Researcher: The target is a MafI family immunity protein from Gammaproteobacteria: MSDSIDIKIANKKVSTLLNQCREVLCEDAIGEVVHYIEHSEPEIAFEGLLIELMQVDELPQNVDKISCIELGKHLNLDSESVLDDDFWAKFITFIQKPTGSS

The starting antibody Fv, with its heavy chain (HC) and light chain (LC) each numbered sequentially, is: VH: QVQLVESGGGVVQPGGSLRLSCAASGFTFSESLMHWVRQVPGKGLEWVAIILDTGRWKYYADSVQGRFTISRDNSKKTLFLRMNSLRAEDTAVYYCAKQLKGEKVFEYWGQGTLVTVSS VL: DIQMTQSPSTLSASVGDRVTITCRASQGVDDKLAWYQQKPGKAPKLLIYKASTLQSGVPSRFSGSGSGTEFTLTITSLQPEDFATYYCQQYRKHITFGQGTKVEIK

Predicted structure:
Amino acid sequence: MSDSIDIKIANKKVSTLLNQCREVLCEDAIGEVVHYIEHSEPEIAFEGLLIELMQVDELPQNVDKISCIELGKHLNLDSESVLDDDFWAKFITFIQKPTGSS
Amino acid sequence: QVQLVESGGGVVQPGGSLRLSCAASGFTFSESLMHWVRQVPGKGLEWVAIILDTGRWKYYADSVQGRFTISRDNSKKTLFLRMNSLRAEDTAVYYCAKQLKGEKVFEYWGQGTLVTVSS
Amino acid sequence: DIQMTQSPSTLSASVGDRVTITCRASQGVDDKLAWYQQKPGKAPKLLIYKASTLQSGVPSRFSGSGSGTEFTLTITSLQPEDFATYYCQQYRKHITFGQGTKVEIK
């Protein structure tokens, strides 16, 4: 975990992001993210949450993309993934997808 | 006295299937990240797959993606690797490995089980 | 993927010698490097991780150094039980291993 990260603040931010995403995730996925938040593993919780969102290929409109990227950086997931070593590249591609052209 | 014991290896024809098991003891299995790593006899090591402590999140080397399935049963302290569509290049000794907390390195390894894919 | 190249491939040494094995990464891996020892018929055993951190229970005659692309495993006084094959592993991006260095007793 980064020297600059406060675990308590990170847990709260990941929990807030999860709550914004509940309607697009299945209960099993939500339960897994909650599990890692409750065990104070916000890096795993965030990476897993975004992997689940990428699988359903949907990001709720109320998610602030800049705040989401900043949270990932605070968790050092731009350099040290827990699960998928290609996570950051996939996540950036996913979060920066243009909205459909009008 | 951590112990990891693999089983289920054997000789199989190309296109065949095998299921490997790894019995774990001496540590809290349900809180450990587990891997499969393989070694072609006389050659180097290749990482195969990871599964997180609950078993939901798992990832694979490109060489086995779509053919192999890692799974775990935490109540039985057992790790599994189901291998389908086996190829000659899958011939190797397969090791069950426990990840060190915080570093993607393997602090404990089993003795390995040999898988031979030949006609 | 990040390729790991070890040198030498084979090394002959006597008990008491200082042995040095090098591992080169095709791109920078920071300090995300581990060393393993493998004896014939046995699984690899973790010696060093994070380039220089000695795993619990590993004799202090083993040491690791380096960062970025160049890494070294040193055995300061080779013992009869140290002849084995040694592998490096990077874990900065994916996981890849070196091809191994066999240390043989003269």
């Amino acid at each position: 975990m980064s020297d600059s990260i406060d675990i308590k603040i990170a847990n709260k931010k990941v929990s807030t992001l999860l709550n914004q995403c509940r309607e697009v995730l299945c209960e099993d996925a939500i339960g897994e993210v909650v599990h890692y938040i409750e065990h104070s593993e916000p890096e795993i919780a965030f990476e897993g949450l975004l992997i689940e969102l990428m699988q359903v290929d949907e990001l709720p409109q109320n998610v602030d993309k800049i705040s989401c990227i900043e949270l990932g950086k605070h968790l050092n997931l731009d350099s040290e993934s827990v699960l998928d070593d290609d996570f950051w590249a996939k996540f950036i591609t996913f979060i920066q997808k243009p909205t459909g052209s009008s | 006295q951590v112990q990891l014991v693999e089983s289920g290896g054997g000789v199989v024809q190309p296109g065949g299937s095998l299921r490997l098991s790894c019995a774990a003891s001496g540590f809290t299995f349900s809180e450990s990240l587990m891997h499969w790593v393989r070694q072609v006899p006389g050659k180097g090591l290749e990482w195969v797959a990871i599964i997180l402590d609950t078993g939901r999140w798992k990832y694979y080397a490109d060489s086995v993606q779509g053919r192999f399935t890692i799974s775990r049963d935490n109540s039985k302290k057992t790790l599994f690797l189901r291998m389908n569509s086996l190829r000659a290049e899958d011939t190797a000794v397969y090791y069950c490995a426990k990840q060190l907390k915080g570093e993607k390195v393997f602090e404990y390894w089993g003795q390995g089980t040999l898988v031979t894919v030949s006609s | 993927d990040i390729q790991m190249t070890q040198s030498p491939s084979t090394l002959s040494a006597s008990v008491g010698d200082r042995v040095t094995i090098t591992c080169r990464a095709s791109q920078g891996v920071d300090d995300k490097l581990a060393w393993y020892q493998q004896k014939p018929g046995k699984a690899p055993k973790l010696l060093i991780y994070k380039a220089s951190t000695l795993q619990s229970g590993v004799p202090s005659r083993f040491s690791g150094s380096g960062s970025g692309t160049e890494f070294t495993l040193t055995i300061t006084s080779l013992q009869p039980e140290d002849f084995a094959t040694y592998y490096c592993q990077q874990y900065r991006k994916h996981i890849t291993f070196g091809q191994g260095t066999k240390v043989e007793i003269k």

Modeller: All structures and binding outcomes here come from computation, not measurement.

Researcher: Is the predicted effect of HC I50V on affinity positive, negative or null?

Modeller: Negative. In CDR-H2, I50 grazes target V82 and L83, while the shorter valine reaches only L83. That may loosen a hydrophobic contact, despite a new salt bridge between HC K101 and target E41. The starting design remains the incumbent.

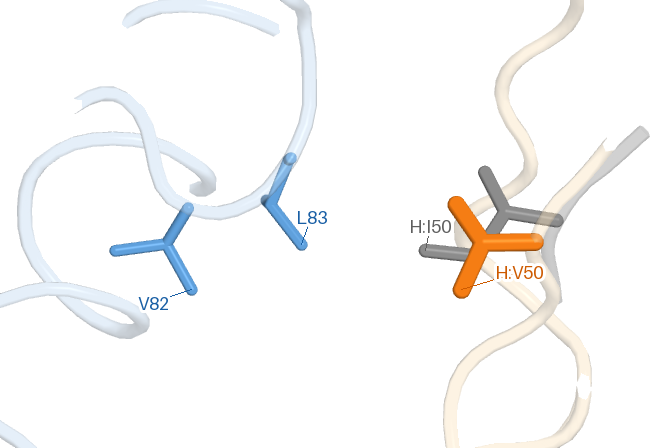
HC I50V near target V82 and L83, with the old side chain gray, the new one orange and target residues blue. In every panel, a dashed line is a polar contact in that particular model; a bond that most other predictions lack is treated as absent in the text.

Researcher: Would HC D53N weaken or strengthen the antibody's predicted hold on the target?

Modeller: It is expected to weaken it. This CDR-H2 aspartate rests against target Y36 and hydrogen-bonds to it. Asparagine keeps the packing but loses the bond, perhaps because a neutral amide is a weaker acceptor than a carboxylate.

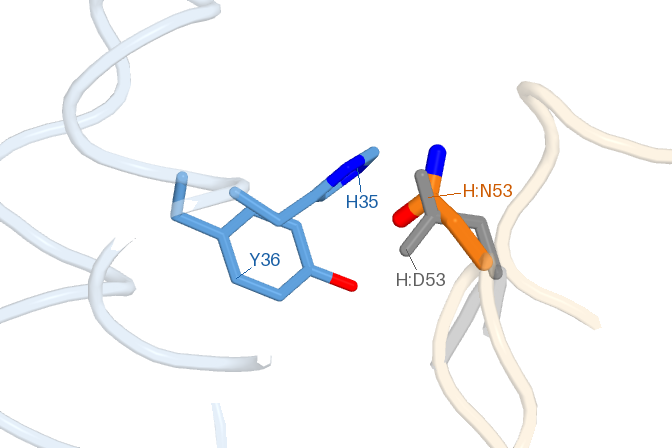
HC D53N beside target H35 and Y36.

Researcher: Does HC K104S outperform the incumbent?

Modeller: No, it is predicted to underperform badly. From CDR-H3, K104 lies against target V82, hydrogen-bonds to its backbone and forms a salt bridge with D85. Serine lacks both the reach and the charge, and the design has no reliable binding pose.

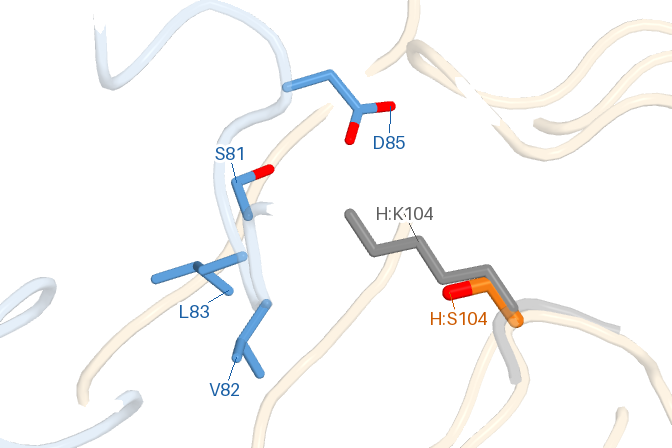
HC K104S laid onto the earlier pose, with target S81, V82, L83 and D85.

Researcher: What effect do HC I50L and K104F have together?

Modeller: A strongly negative one in the prediction, again without a dependable pose. Leucine may reshape a light contact with target V82 and L83, and phenylalanine cannot supply lysine's polar bonds. I suspect the latter, but the pair prevents separating them.

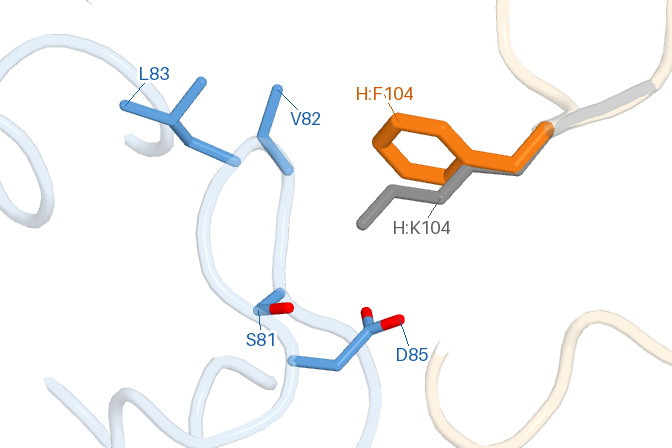
HC K104F laid onto the earlier pose, with target S81, V82, L83 and D85.

Researcher: Would HC D53I help or hurt?

Modeller: It is expected to hurt. Isoleucine packs more widely, against target E32, H35 and Y36, but cannot hydrogen-bond to Y36, and neighboring contacts shift. As with asparagine, losing that bond seems costly.

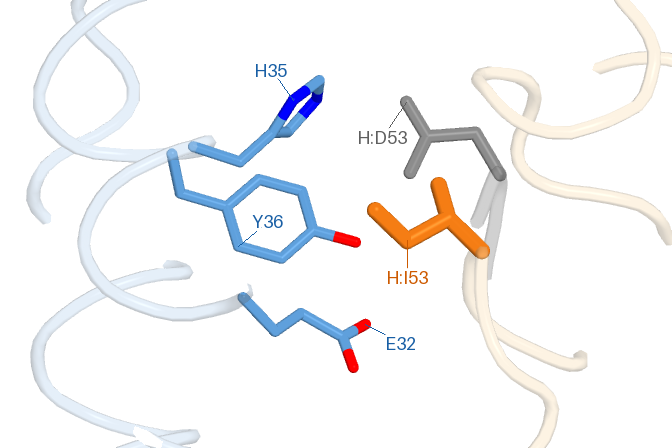
HC D53I with target E32, H35 and Y36.

Researcher: Does LC K32D with K93L beat the incumbent?

Modeller: No, its computed binding is worse. In CDR-L1, a salt bridge to target E80 gives way to two neighboring negative charges. In CDR-L3, K93 skims target D85 and D86, leucine only D85, and LC H94 loses its backbone hydrogen bond to D85. Repulsion is plausible, though either replacement could contribute.

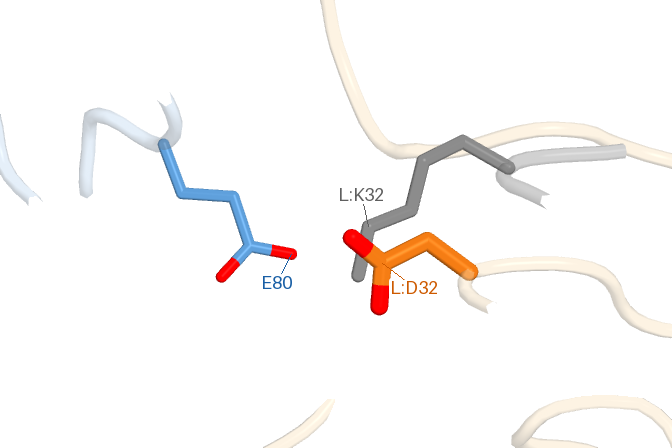
LC K32D beside target E80.

Researcher: How do HC D53T and LC R92K affect affinity?

Modeller: The predicted effect is very negative. D53 bonds to target Y36, while R92, in CDR-L3, packs against target S79 and bonds to its backbone. Both replacements could disturb those bonds, but no trustworthy pose emerges to show it.

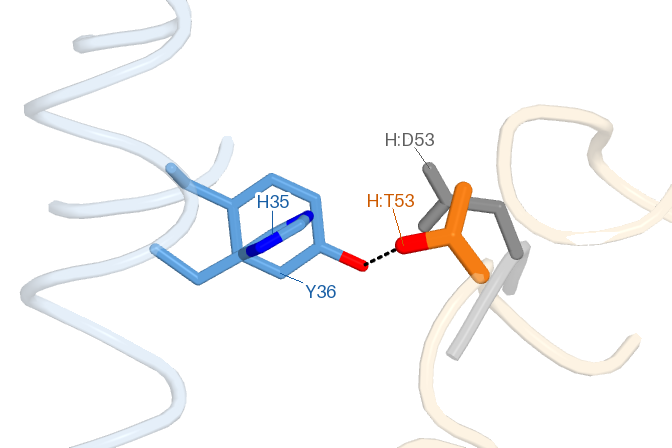
HC D53T with target H35 and Y36.

Researcher: Would LC K93R be better or worse?

Modeller: Neither, by prediction. Arginine turns a glancing contact into a hydrogen bond to the target D85 backbone and a salt bridge with D86. These bring no clear advantage, so lysine stays.

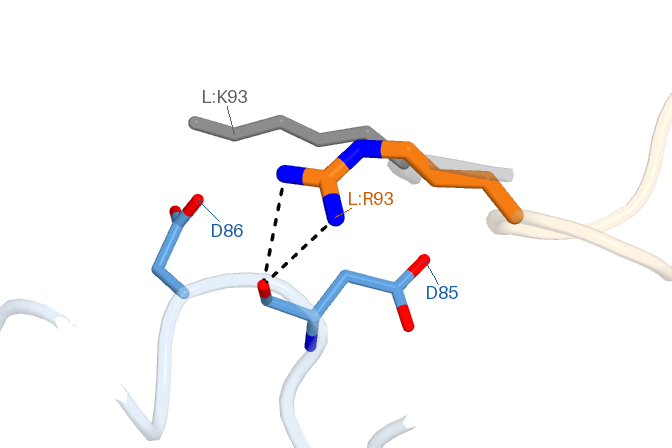
LC K93R with target D85 and D86.

Researcher: Does LC K32R outperform the incumbent?

Modeller: No, modelled performance is on par. Arginine preserves the positive charge and the salt bridge to target E80, while LC H94 loses a hydrogen bond to target D86. The incumbent stands.

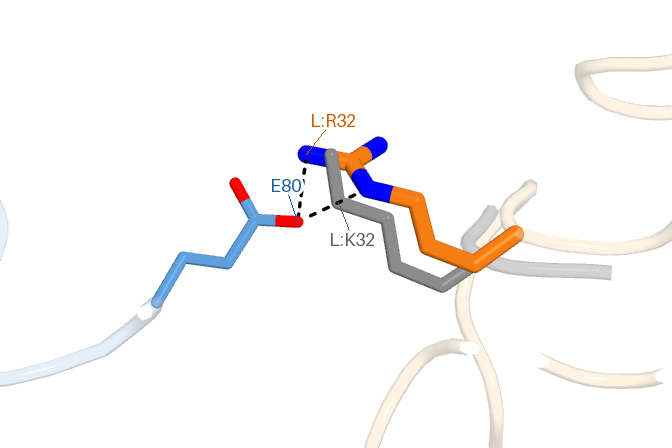
LC K32R beside target E80.

Researcher: What is the effect of HC K104Q with LC R92D?

Modeller: Sharply negative in the prediction, with no credible pose. Glutamine gives up the charge that pairs with target D85, and aspartate puts an acid where arginine bonds to the target S79 backbone. Either could be damaging beside this acidic loop.

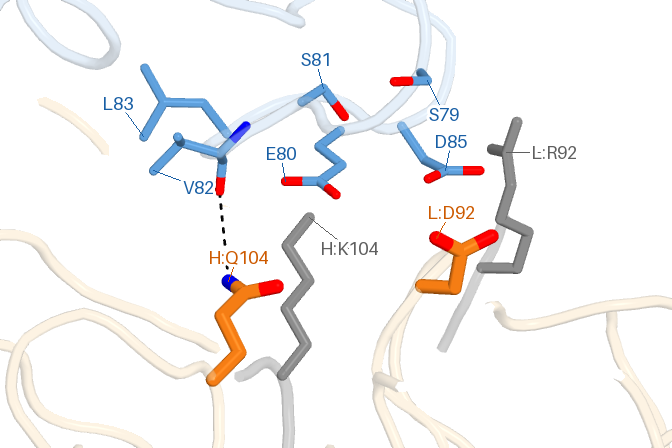
HC K104Q and LC R92D with target S79 through L83 and D85.

Researcher: Would HC R56Y lower or raise the predicted affinity?

Modeller: It raises the computed affinity, and this design becomes the incumbent. In CDR-H2, arginine lies along target D28, A29 and E32 and forms a salt bridge with E52. Tyrosine gives up the bridge but covers the same helical patch, which may suit a rigid, flat ring better than a flexible chain.

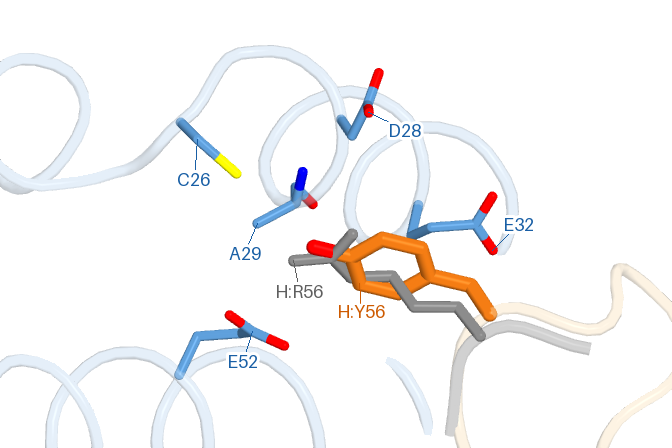
HC R56Y with target C26, D28, A29, E32 and E52.

Researcher: Does HC T54K with Y59W outperform that design?

Modeller: No, it is predicted to fall far short. Both sit in CDR-H2. Lysine still touches target E32 and H35 but loses threonine's hydrogen bond to E32. Tryptophan contacts target I51 and L83, abandoning tyrosine's packing and hydrogen bond with D84. HC W57 also loses target L83, and HC K104 its bond to the target S81 backbone. The larger side chains may disrupt the fit, though neither is isolated.

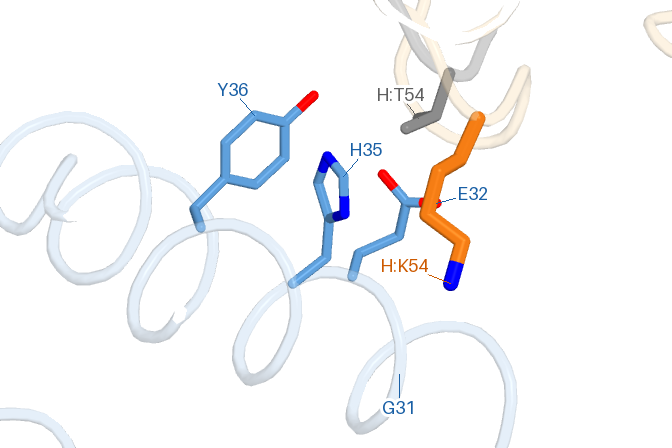
HC T54K with target G31, E32, H35 and Y36.

Researcher: Is HC T28D positive, negative or null?

Modeller: Null, by prediction. Neither residue at this CDR-H1 position makes lasting contact with the target, and threonine stays.

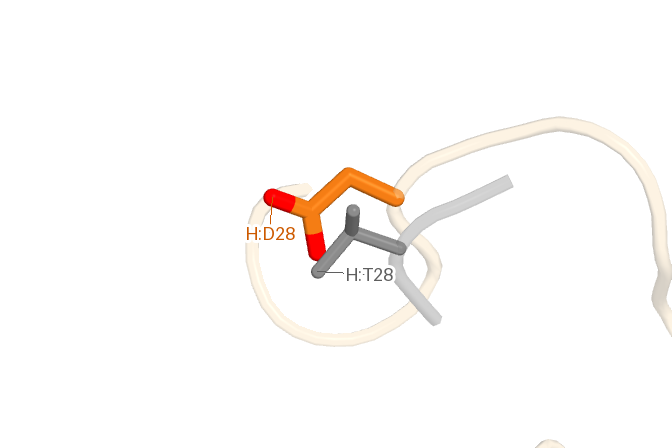
HC T28D, with no target residue close enough to draw.

Researcher: Would HC K58T with G102K help or hurt?

Modeller: The pair is expected to help, and both carry forward. Neither original residue steadily touches the target. Threonine, in CDR-H2, now brushes target L83, and lysine, in CDR-H3, forms salt bridges with target E41 and E43. The charges are complementary, but that does not establish which replacement matters.

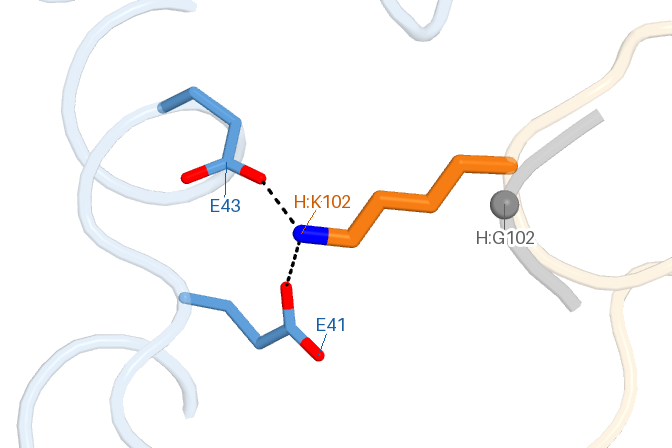
HC G102K with target E41 and E43.

Researcher: Does HC Y59H with K102R beat the incumbent?

Modeller: Yes, it is predicted to bind better and takes over. Histidine retains tyrosine's packing on target L83 and D84 and the hydrogen bond to D84. Arginine retains the bridges to target E41 and E43. The unchanged contacts leave the gain unexplained.

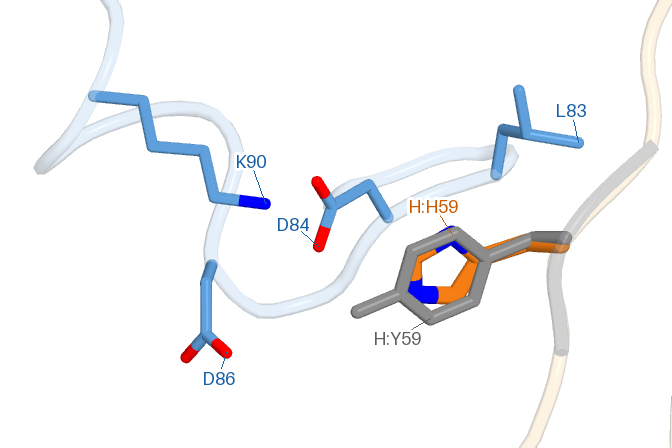
HC Y59H with target L83, D84, D86 and K90.

Researcher: What effect does LC K32L have?

Modeller: Essentially none on computed affinity, so lysine stays. Leucine loses the salt bridge and only grazes target E80. The bridge therefore looks dispensable, and any harm from the earlier aspartate more likely reflects repulsion.

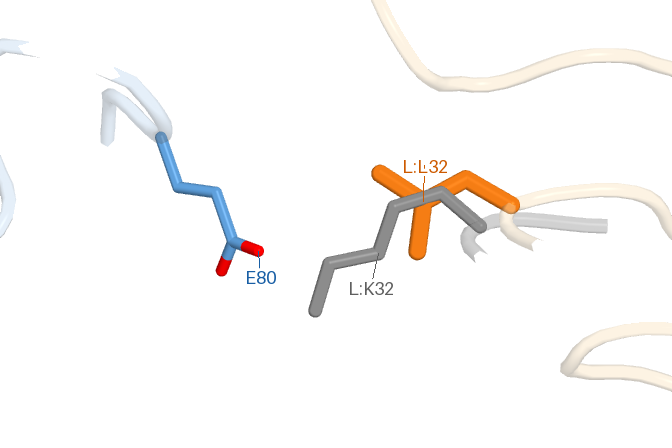
LC K32L beside target E80.

Researcher: Would HC R102G with LC K93R be better or worse?

Modeller: Neither, in the prediction, and the incumbent stands. Glycine loses the bridges to target E41 and E43. LC R93 keeps lysine's packing on target D85 and adds a bond to its backbone and a bridge to D86. The changes could cancel, or both could matter little.

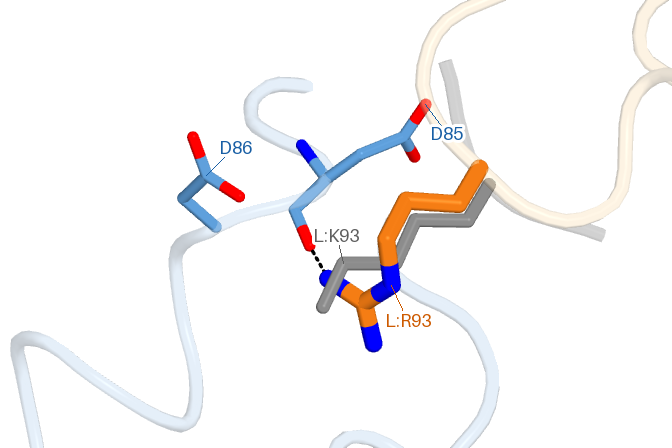
LC K93R with target D85 and D86.

Researcher: Does LC K93R alone outperform the incumbent?

Modeller: No, it is again predicted to be on par, trading packing on target D85 for a bridge to D86. Since it offers no clear gain to offset a loss, the HC R102 bridges probably contribute little too.

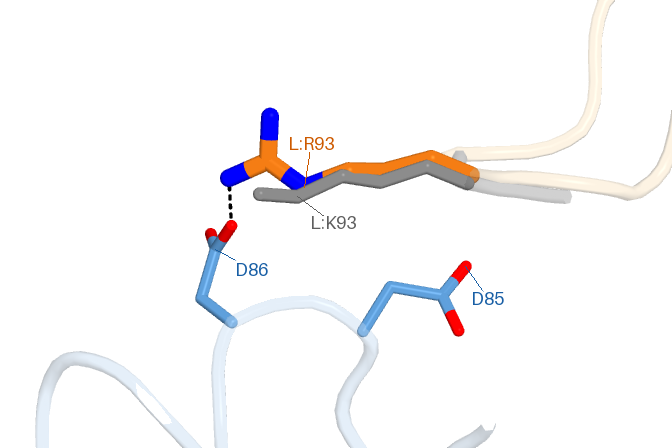
LC K93R beside target D85 and D86.

Researcher: Which design is best overall?

Modeller: The incumbent, carrying HC R56Y, K58T, Y59H and G102R with an unchanged LC. It has a confidently modelled interface and is predicted to bind far better than the start. Its sequence is: VH: QVQLVESGGGVVQPGGSLRLSCAASGFTFSESLMHWVRQVPGKGLEWVAIILDTGYWTHYADSVQGRFTISRDNSKKTLFLRMNSLRAEDTAVYYCAKQLKREKVFEYWGQGTLVTVSS VL: DIQMTQSPSTLSASVGDRVTITCRASQGVDDKLAWYQQKPGKAPKLLIYKASTLQSGVPSRFSGSGSGTEFTLTITSLQPEDFATYYCQQYRKHITFGQGTKVEIK

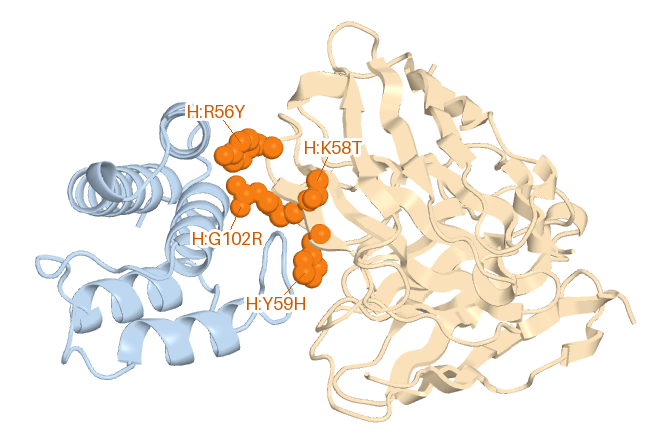
The final complex, with the target pale blue, the binder pale orange and side chains differing from the start as orange spheres.

Researcher: What does this target want from a binder?

Modeller: The predictions favor aromatic packing on its helices and precise polar contacts along its acidic loop. On the helices, that means tyrosine at HC 56 over target D28, A29 and E32, and aspartate at HC 53 bonding to Y36. HC W57, never replaced, packs broadly and bonds to target E52. Along the loop, they favor a long, positive lysine at HC 104 for target S81, V82 and D85, and isoleucine over valine at HC 50.

With less certainty, they favor keeping HC T54 for target E32, a hydrogen-bonding ring at HC 59 for D84, and LC R92 for S79, all varied only in pairs. LC H94, also never replaced, holds target D85 and D86.

They argue against removing the HC K104 charge or the HC D53 carboxylate, and more tentatively against enlarging HC 54 and 59 together or placing acids at LC 32 and 92. Although the surface is acidic, salt bridges from HC 102, LC 32 and LC 93 seem to bring little predicted benefit.